Researcher: The target is the bacterial exodeoxyribonuclease 7 small subunit: MNKKLKITDEIKKLSFEEALSELEQIVENLERGDIELEDSISIYEKGVILKAHCEDKLKTAKMKIDKIISHPDGDFSSEPLDEI

The starting minibinder is: MDESFEEKKKKLKALVKEMKKLEKKLESSSDPEAKKEIKAQLKALKKEALKIIKSINFESPSSPSDLKDAIEFLEEFIKILFNLVKEAAKKN

Modeller: All structures and binding effects here are computed, not measured.

Researcher: Is swapping the binder's P to K at position 61 predicted to improve binding, or is it a liability?

Modeller: It improves predicted binding, and this becomes the running best. Neither residue at this loop position keeps steady contact with the target, and binder L67 even loses its packing on target I65. The contacts don't explain the gain.

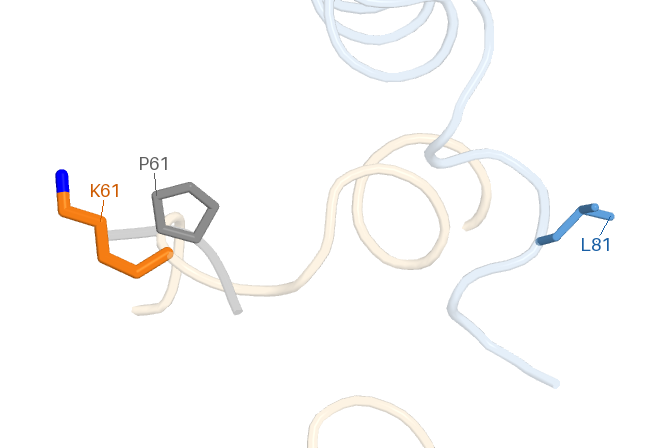
P to K at binder position 61 near target L81, with the old side chain gray, the new one orange and target residues blue. These views use one predicted model apiece and draw its polar contacts as dashes; some don't hold up in repeat predictions, and the text doesn't count them.

Researcher: Should a variant with S to E at position 65, F to Q at 77 and N to D at 92 bind worse than the running best?

Modeller: Yes, it is predicted to bind worse, with no reliable pose. Beforehand, binder S65 grazes target I69, binder F77 rests on target L20, and binder N92 hydrogen-bonds to target S40. Losing a hydrophobic ring could hurt, as could adding negative charge against an acidic target, but no swap can be singled out.

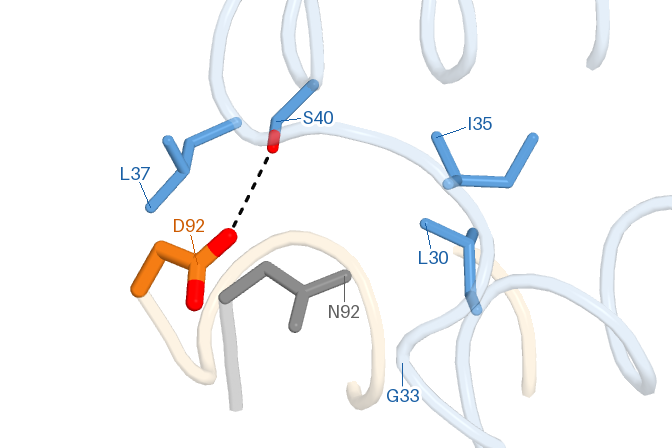
N to D at binder position 92, with target L30, G33, I35, L37 and S40.

Researcher: Might F to L at position 82 be expected to weaken binding?

Modeller: Yes, poorer binding is expected. Binder F82, in helix 3, lies against target Y44, G47, V48 and K51, and the leucine variant cannot be placed with confidence. Glycine has no side chain, so G47 probably leaves a hollow that a broad ring fills better than leucine does.

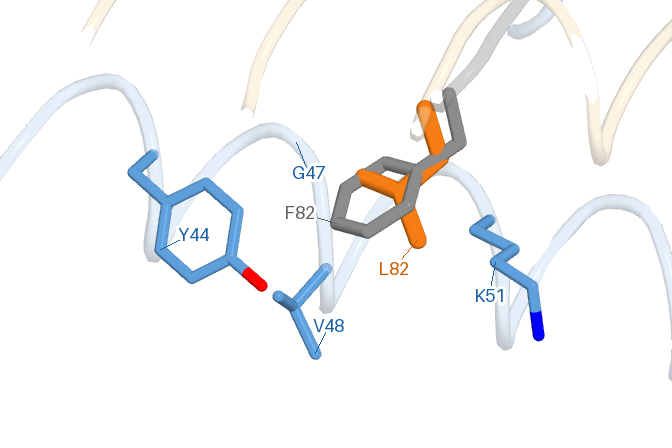
F to L at binder position 82, with target Y44, G47, V48 and K51.

Researcher: State whether F to R at position 82 looks favourable or unfavourable.

Modeller: Strongly unfavourable in the prediction, and the pose is again uncertain. Arginine is long enough, but it would bring a positive charge into a largely nonpolar site beside target K51. Together with the leucine result, this suggests the site needs both the shape and the hydrophobicity of the ring.

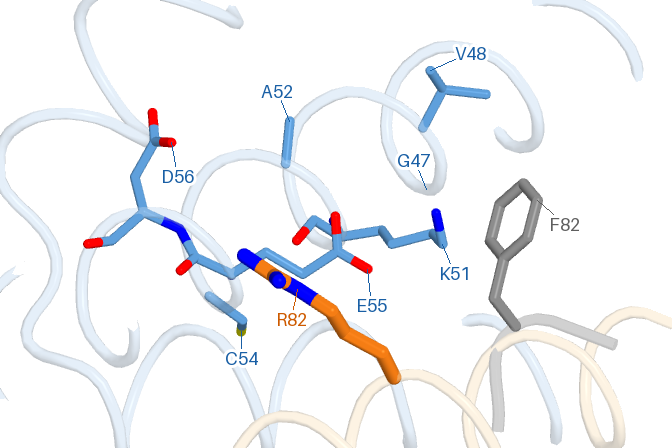
F to R at binder position 82, laid onto the earlier design's pose, with target G47, V48, K51, C54 and E55.

Researcher: Does L to F at position 50 help or hurt?

Modeller: It hurts predicted binding, so leucine stays. Both side chains pack from helix 2 onto target L20 and E24. Elsewhere, binder P64 gains target I68, while binder A88 loses target E31. The ring finds no new partner and may be too bulky here, though the contacts don't settle that.

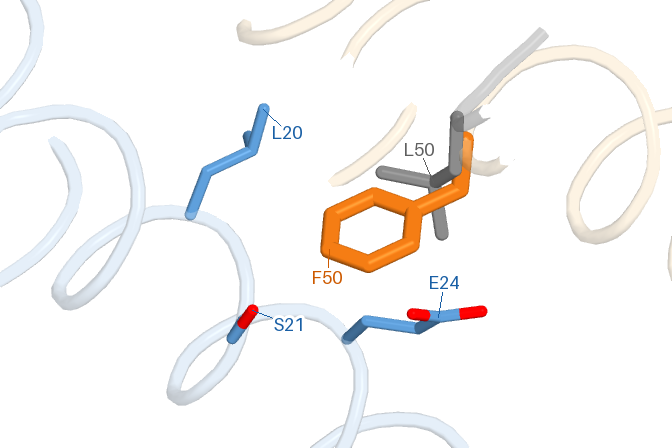
L to F at binder position 50, with target L20, S21 and E24.

Researcher: Would I to F at position 53, L to M at 74 and F to I at 82 together bind worse than the running best?

Modeller: Yes, far worse by prediction, and no dependable pose emerges. In the running best, binder I53 only brushes target L20, binder L74 sits on target F16 and L58, and binder F82 covers the patch around target G47. Losing that ring fits the earlier trials at 82, but the other swaps may contribute too.

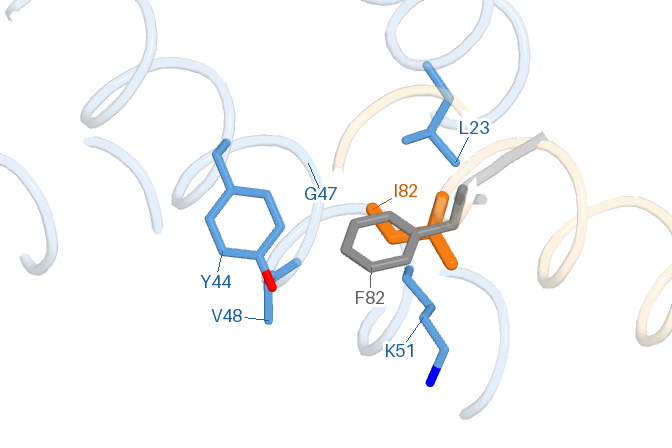
F to I at binder position 82, with target L23, Y44, G47, V48 and K51.

Researcher: Might the variant with A to L at position 89 bind more poorly?

Modeller: No, it should bind better, and it becomes the running best. Near the end of helix 3, alanine hardly reaches target L30 and Y44, whereas leucine packs against both and against target S40. The longer hydrophobic side chain seems to fill unused space. Binder P64 also gains target I68, and binder A88 loses target E31.

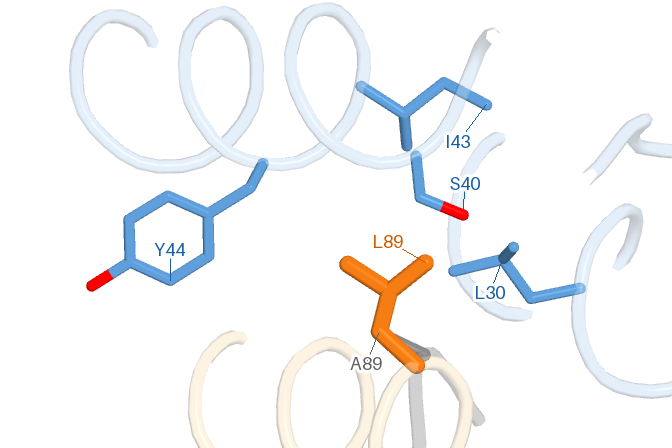
A to L at binder position 89, with target L30, S40, I43 and Y44.

Researcher: Are K to R at position 43, E to N at 59 and I to V at 78 favourable or unfavourable as a set?

Modeller: Favourable in the model, and all three carry forward. Binder K43 in helix 2 only skims target E31, but arginine forms a salt bridge with it, while binder K46 loses its own. Loop position 59 has no lasting contact either way. Binder V78 keeps isoleucine's packing on target F16, K51 and C54, and binder I53 and L81 gain contact with target L20. The new bridge or closer packing could be responsible, but the swaps aren't separated.

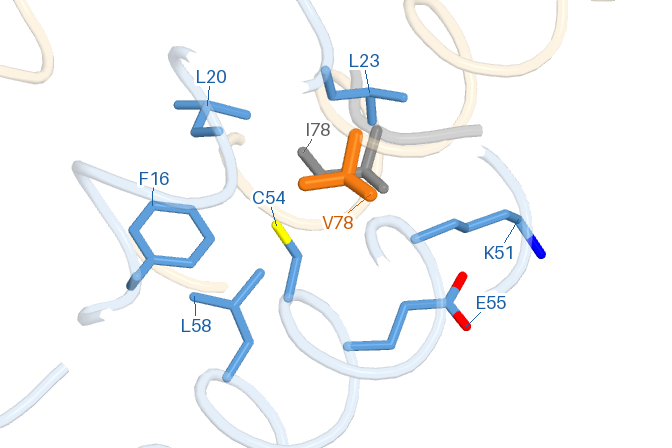
I to V at binder position 78, with target F16, L20, L23, K51, C54, E55 and L58.

Researcher: Is K to V at position 46 an improvement or a liability?

Modeller: A predicted improvement, giving a new running best. Binder K46 in helix 2 packs on target E24 and forms salt bridges with E24 and E28, while valine scarcely touches E24. However, binder R43 now packs on target V27 and E31, and binder V85 on target V27. The shorter side chain may let its neighbours settle closer, and exposed salt bridges often contribute little because water competes for the charges.

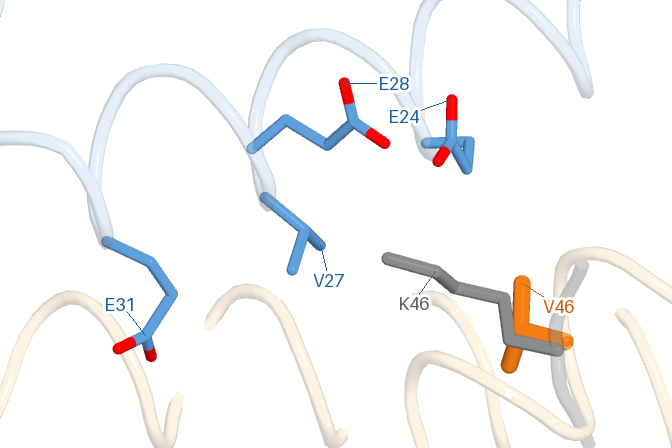
K to V at binder position 46, with target E24, V27, E28 and E31.

Researcher: Should A to L at position 88 bind worse than the running best?

Modeller: No, the prediction is about the same, so alanine stays. In helix 3, alanine contacts target L30 and E31, and leucine contacts V27 and L30. Meanwhile, binder V85 loses target V27, binder K54 loses its packing on target E17, and binder F58 loses target L81. The extra bulk appears merely to redistribute the packing.

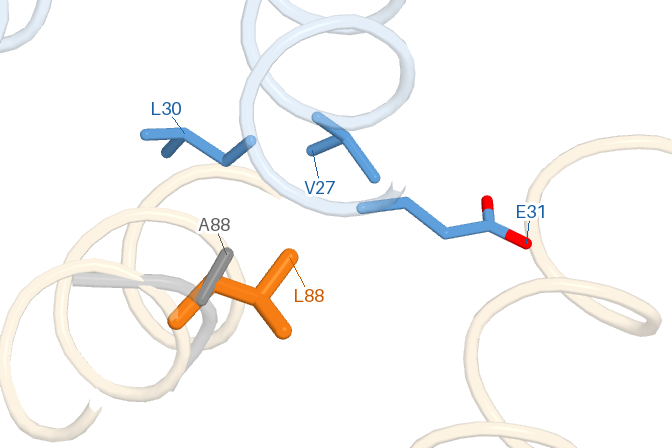
A to L at binder position 88, with target V27, L30 and E31.

Researcher: Might E to A at position 7 be expected to weaken binding?

Modeller: No, binding should be similar, and the swap isn't kept. This helix 1 position has no steady contact with the target as either residue, so its charge seems to matter little.

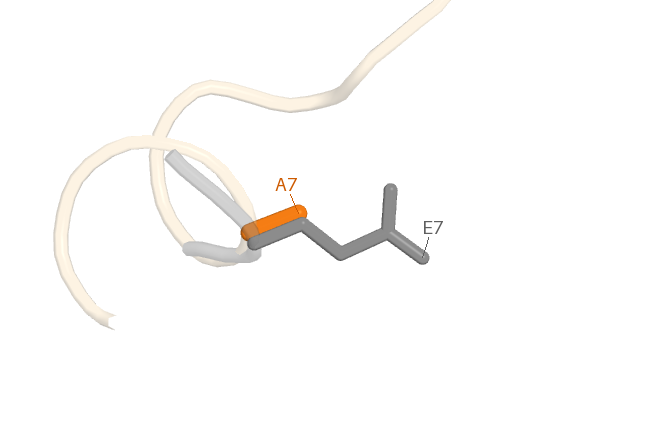
E to A at binder position 7, with no target residue close enough to draw.

Researcher: State whether F to Y at position 77 is favourable or unfavourable.

Modeller: Neither, it looks neutral in the prediction, and phenylalanine stays. Tyrosine keeps helix 3 against target L20 and adds packing and a hydrogen bond with target E24. Binder L50 gains target F16, and binder R43 shifts its packing from target V27 and E31 to E24. R43 also bridges to target E28, which binder K47 releases. These gains and losses may cancel.

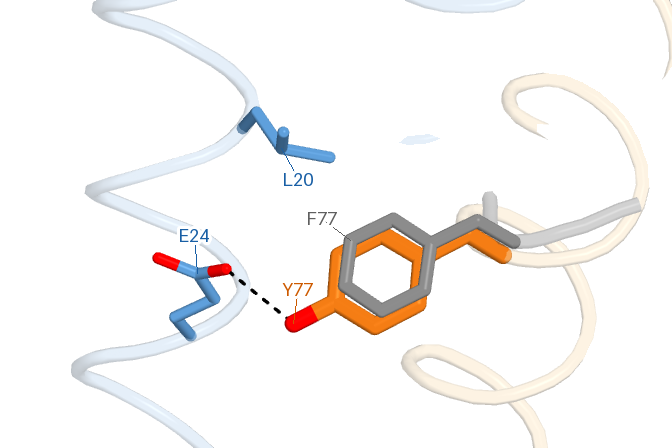
F to Y at binder position 77, with target L20 and E24.

Researcher: Does P to K at position 32 help or hurt?

Modeller: Neither, it's predicted to be neutral and isn't carried forward. Neither side chain at this helix 2 position engages the target. Binder F58 loses contact with target L81, apparently at little cost.

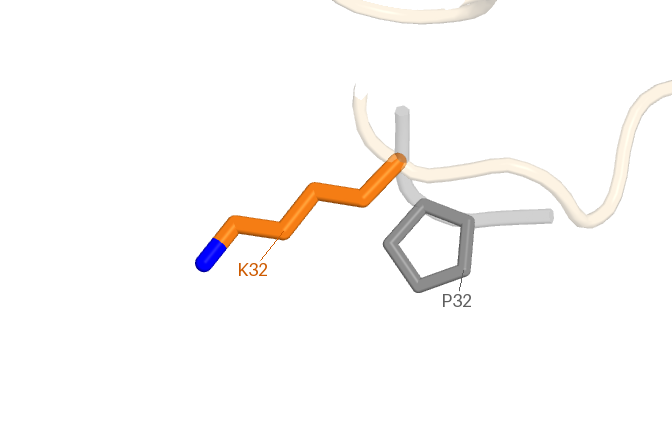
P to K at binder position 32, with no target residue near enough to show.

Researcher: Would K to R at position 36 bind worse than the running best?

Modeller: No, it should bind about equally, so lysine stays. The swap preserves the charge at a helix 2 position with no steady target contact. Binder R43 picks up a salt bridge to target E28 without any predicted benefit.

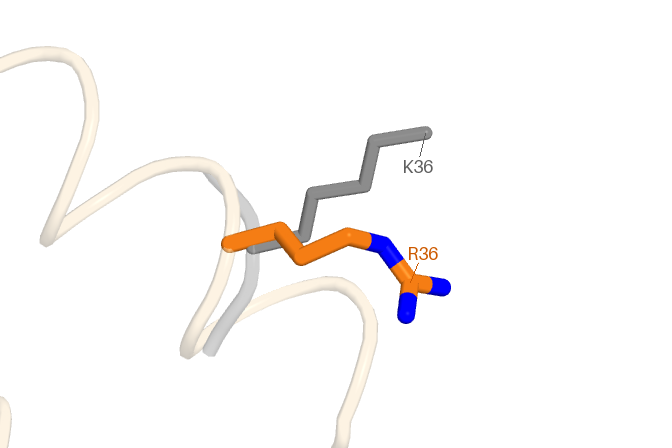
K to R at binder position 36, with no target residue within drawing range.

Researcher: Might S to E at position 4 make binding poorer?

Modeller: No, similar binding is expected, and the running best stands. This loop position near the binder's N-terminus makes no stable contact before or after, so the added charge is probably too remote to matter.

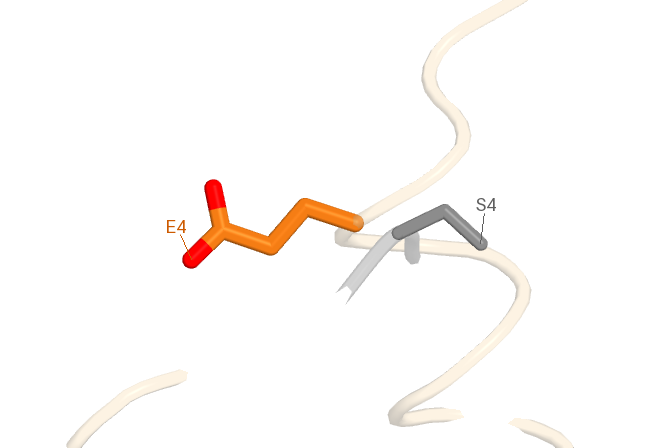
S to E at binder position 4, with no target residue close enough to appear.

Researcher: Are P to K at position 32, K to R at 54 and E to K at 72 favourable or unfavourable together?

Modeller: Neither, the set is computed to be neutral and isn't kept. Binder position 32 remains out of contact. In helix 2, R54 preserves lysine's hydrogen bond to target S21 but loses its packing on target E17. In helix 3, K72 gives up glutamate's faint contact with target K62. Binder K68 also stops packing on K62, while binder R43 gains a bridge to target E28. These polar contacts seem adjustable, though opposing effects could be hidden.

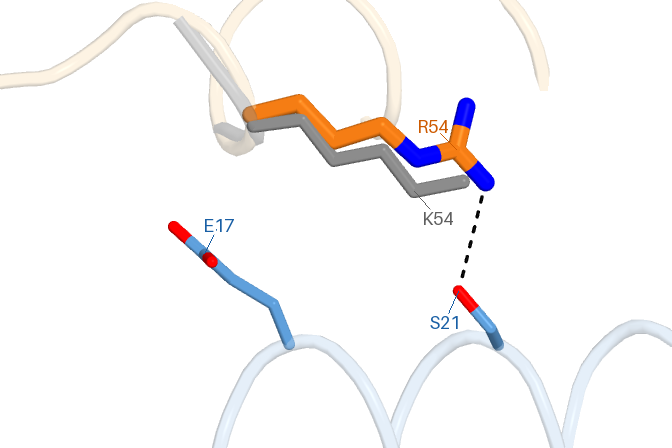
K to R at binder position 54, with target E17 and S21.

Researcher: Is combining F to E at position 58, P to G at 64 and K to L at 68 an improvement or a liability?

Modeller: A large predicted liability, so it is dropped. Binder F58, in a loop, packs on target L81 and I84, whereas glutamate holds no steady contact. In helix 3, binder P64 rests on target I68 and I69, but glycine only grazes I65. Binder L68 reaches target I65 but gives up lysine's packing on target K62 and salt bridge to D66. This end of the interface probably loosens, though the blame can't be divided among the swaps.

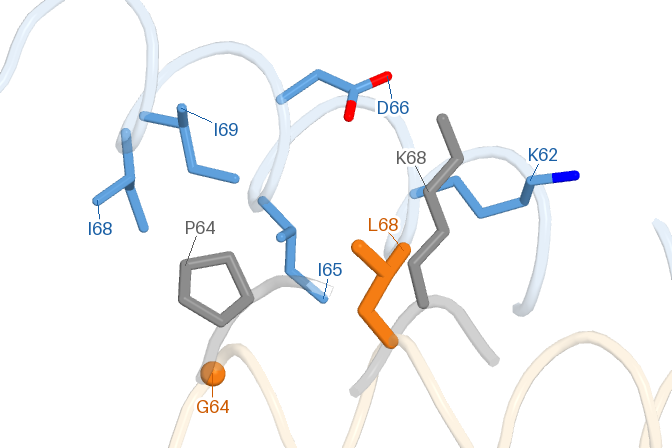
K to L at binder position 68 and P to G at 64, with target K62, I65, D66, I68 and I69.

Researcher: Should I to V at position 71 bind worse than the running best?

Modeller: No, about the same in the prediction, so isoleucine stays. From helix 3, isoleucine packs on target L58, A61, K62 and I65. The shorter valine retains only L58 and K62, which appears to be enough.

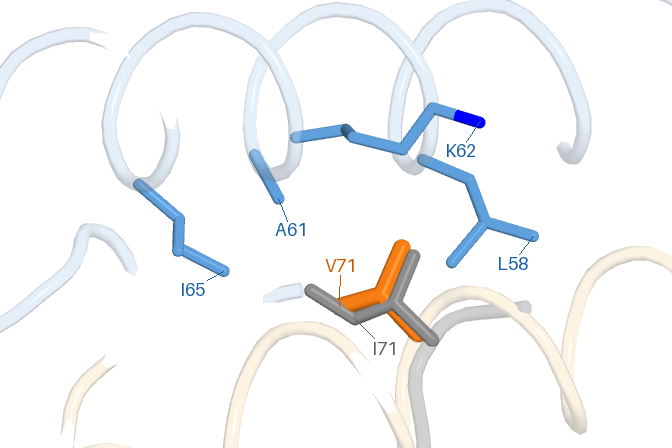
I to V at binder position 71, with target L58, A61, K62 and I65.

Researcher: Which design is best overall?

Modeller: The one carrying K to R at position 43, K to V at 46, E to N at 59, P to K at 61, I to V at 78 and A to L at 89. It is predicted to bind far better than the start, with a confidently modelled interface: MDESFEEKKKKLKALVKEMKKLEKKLESSSDPEAKKEIKAQLRALVKEALKIIKSINFNSKSSPSDLKDAIEFLEEFVKILFNLVKEALKKN

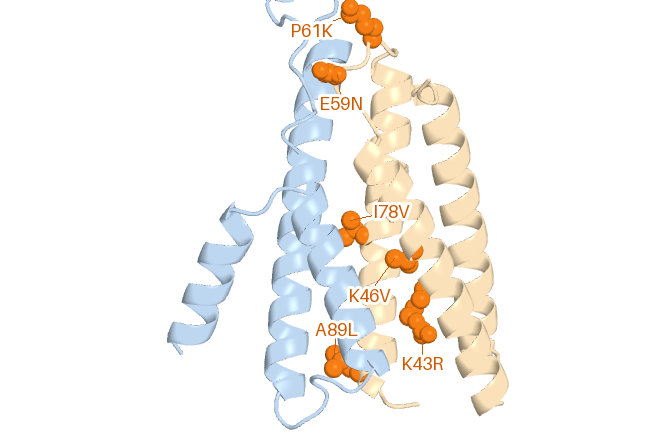
The final complex, with the target pale blue, the binder pale orange and side chains that differ from the start as orange spheres.

Researcher: What does this target want from a binder?

Modeller: The predictions favour a long hydrophobic face on binder helix 3, where I71, L74, V78, L81 and V85 cover the target's helices. The clearest preferences there are phenylalanine at 82, over target G47 and Y44, and leucine rather than alanine at 89, against target L30, S40 and Y44. Valine also serves at 71, tyrosine at 77 and leucine at 88.

On binder helix 2, they favour leucine at 50 against target L20, and valine over lysine at 46. Binder R43, K47 and E75 supply complementary charges to target E31, E28 and K62, though extra polar contacts don't reliably help. Binder K61 is preferred to proline for reasons the contacts leave open.

The predictions argue against leucine or arginine at binder position 82, phenylalanine at 50, and stripping away the contacts of binder F58, P64 and K68 together.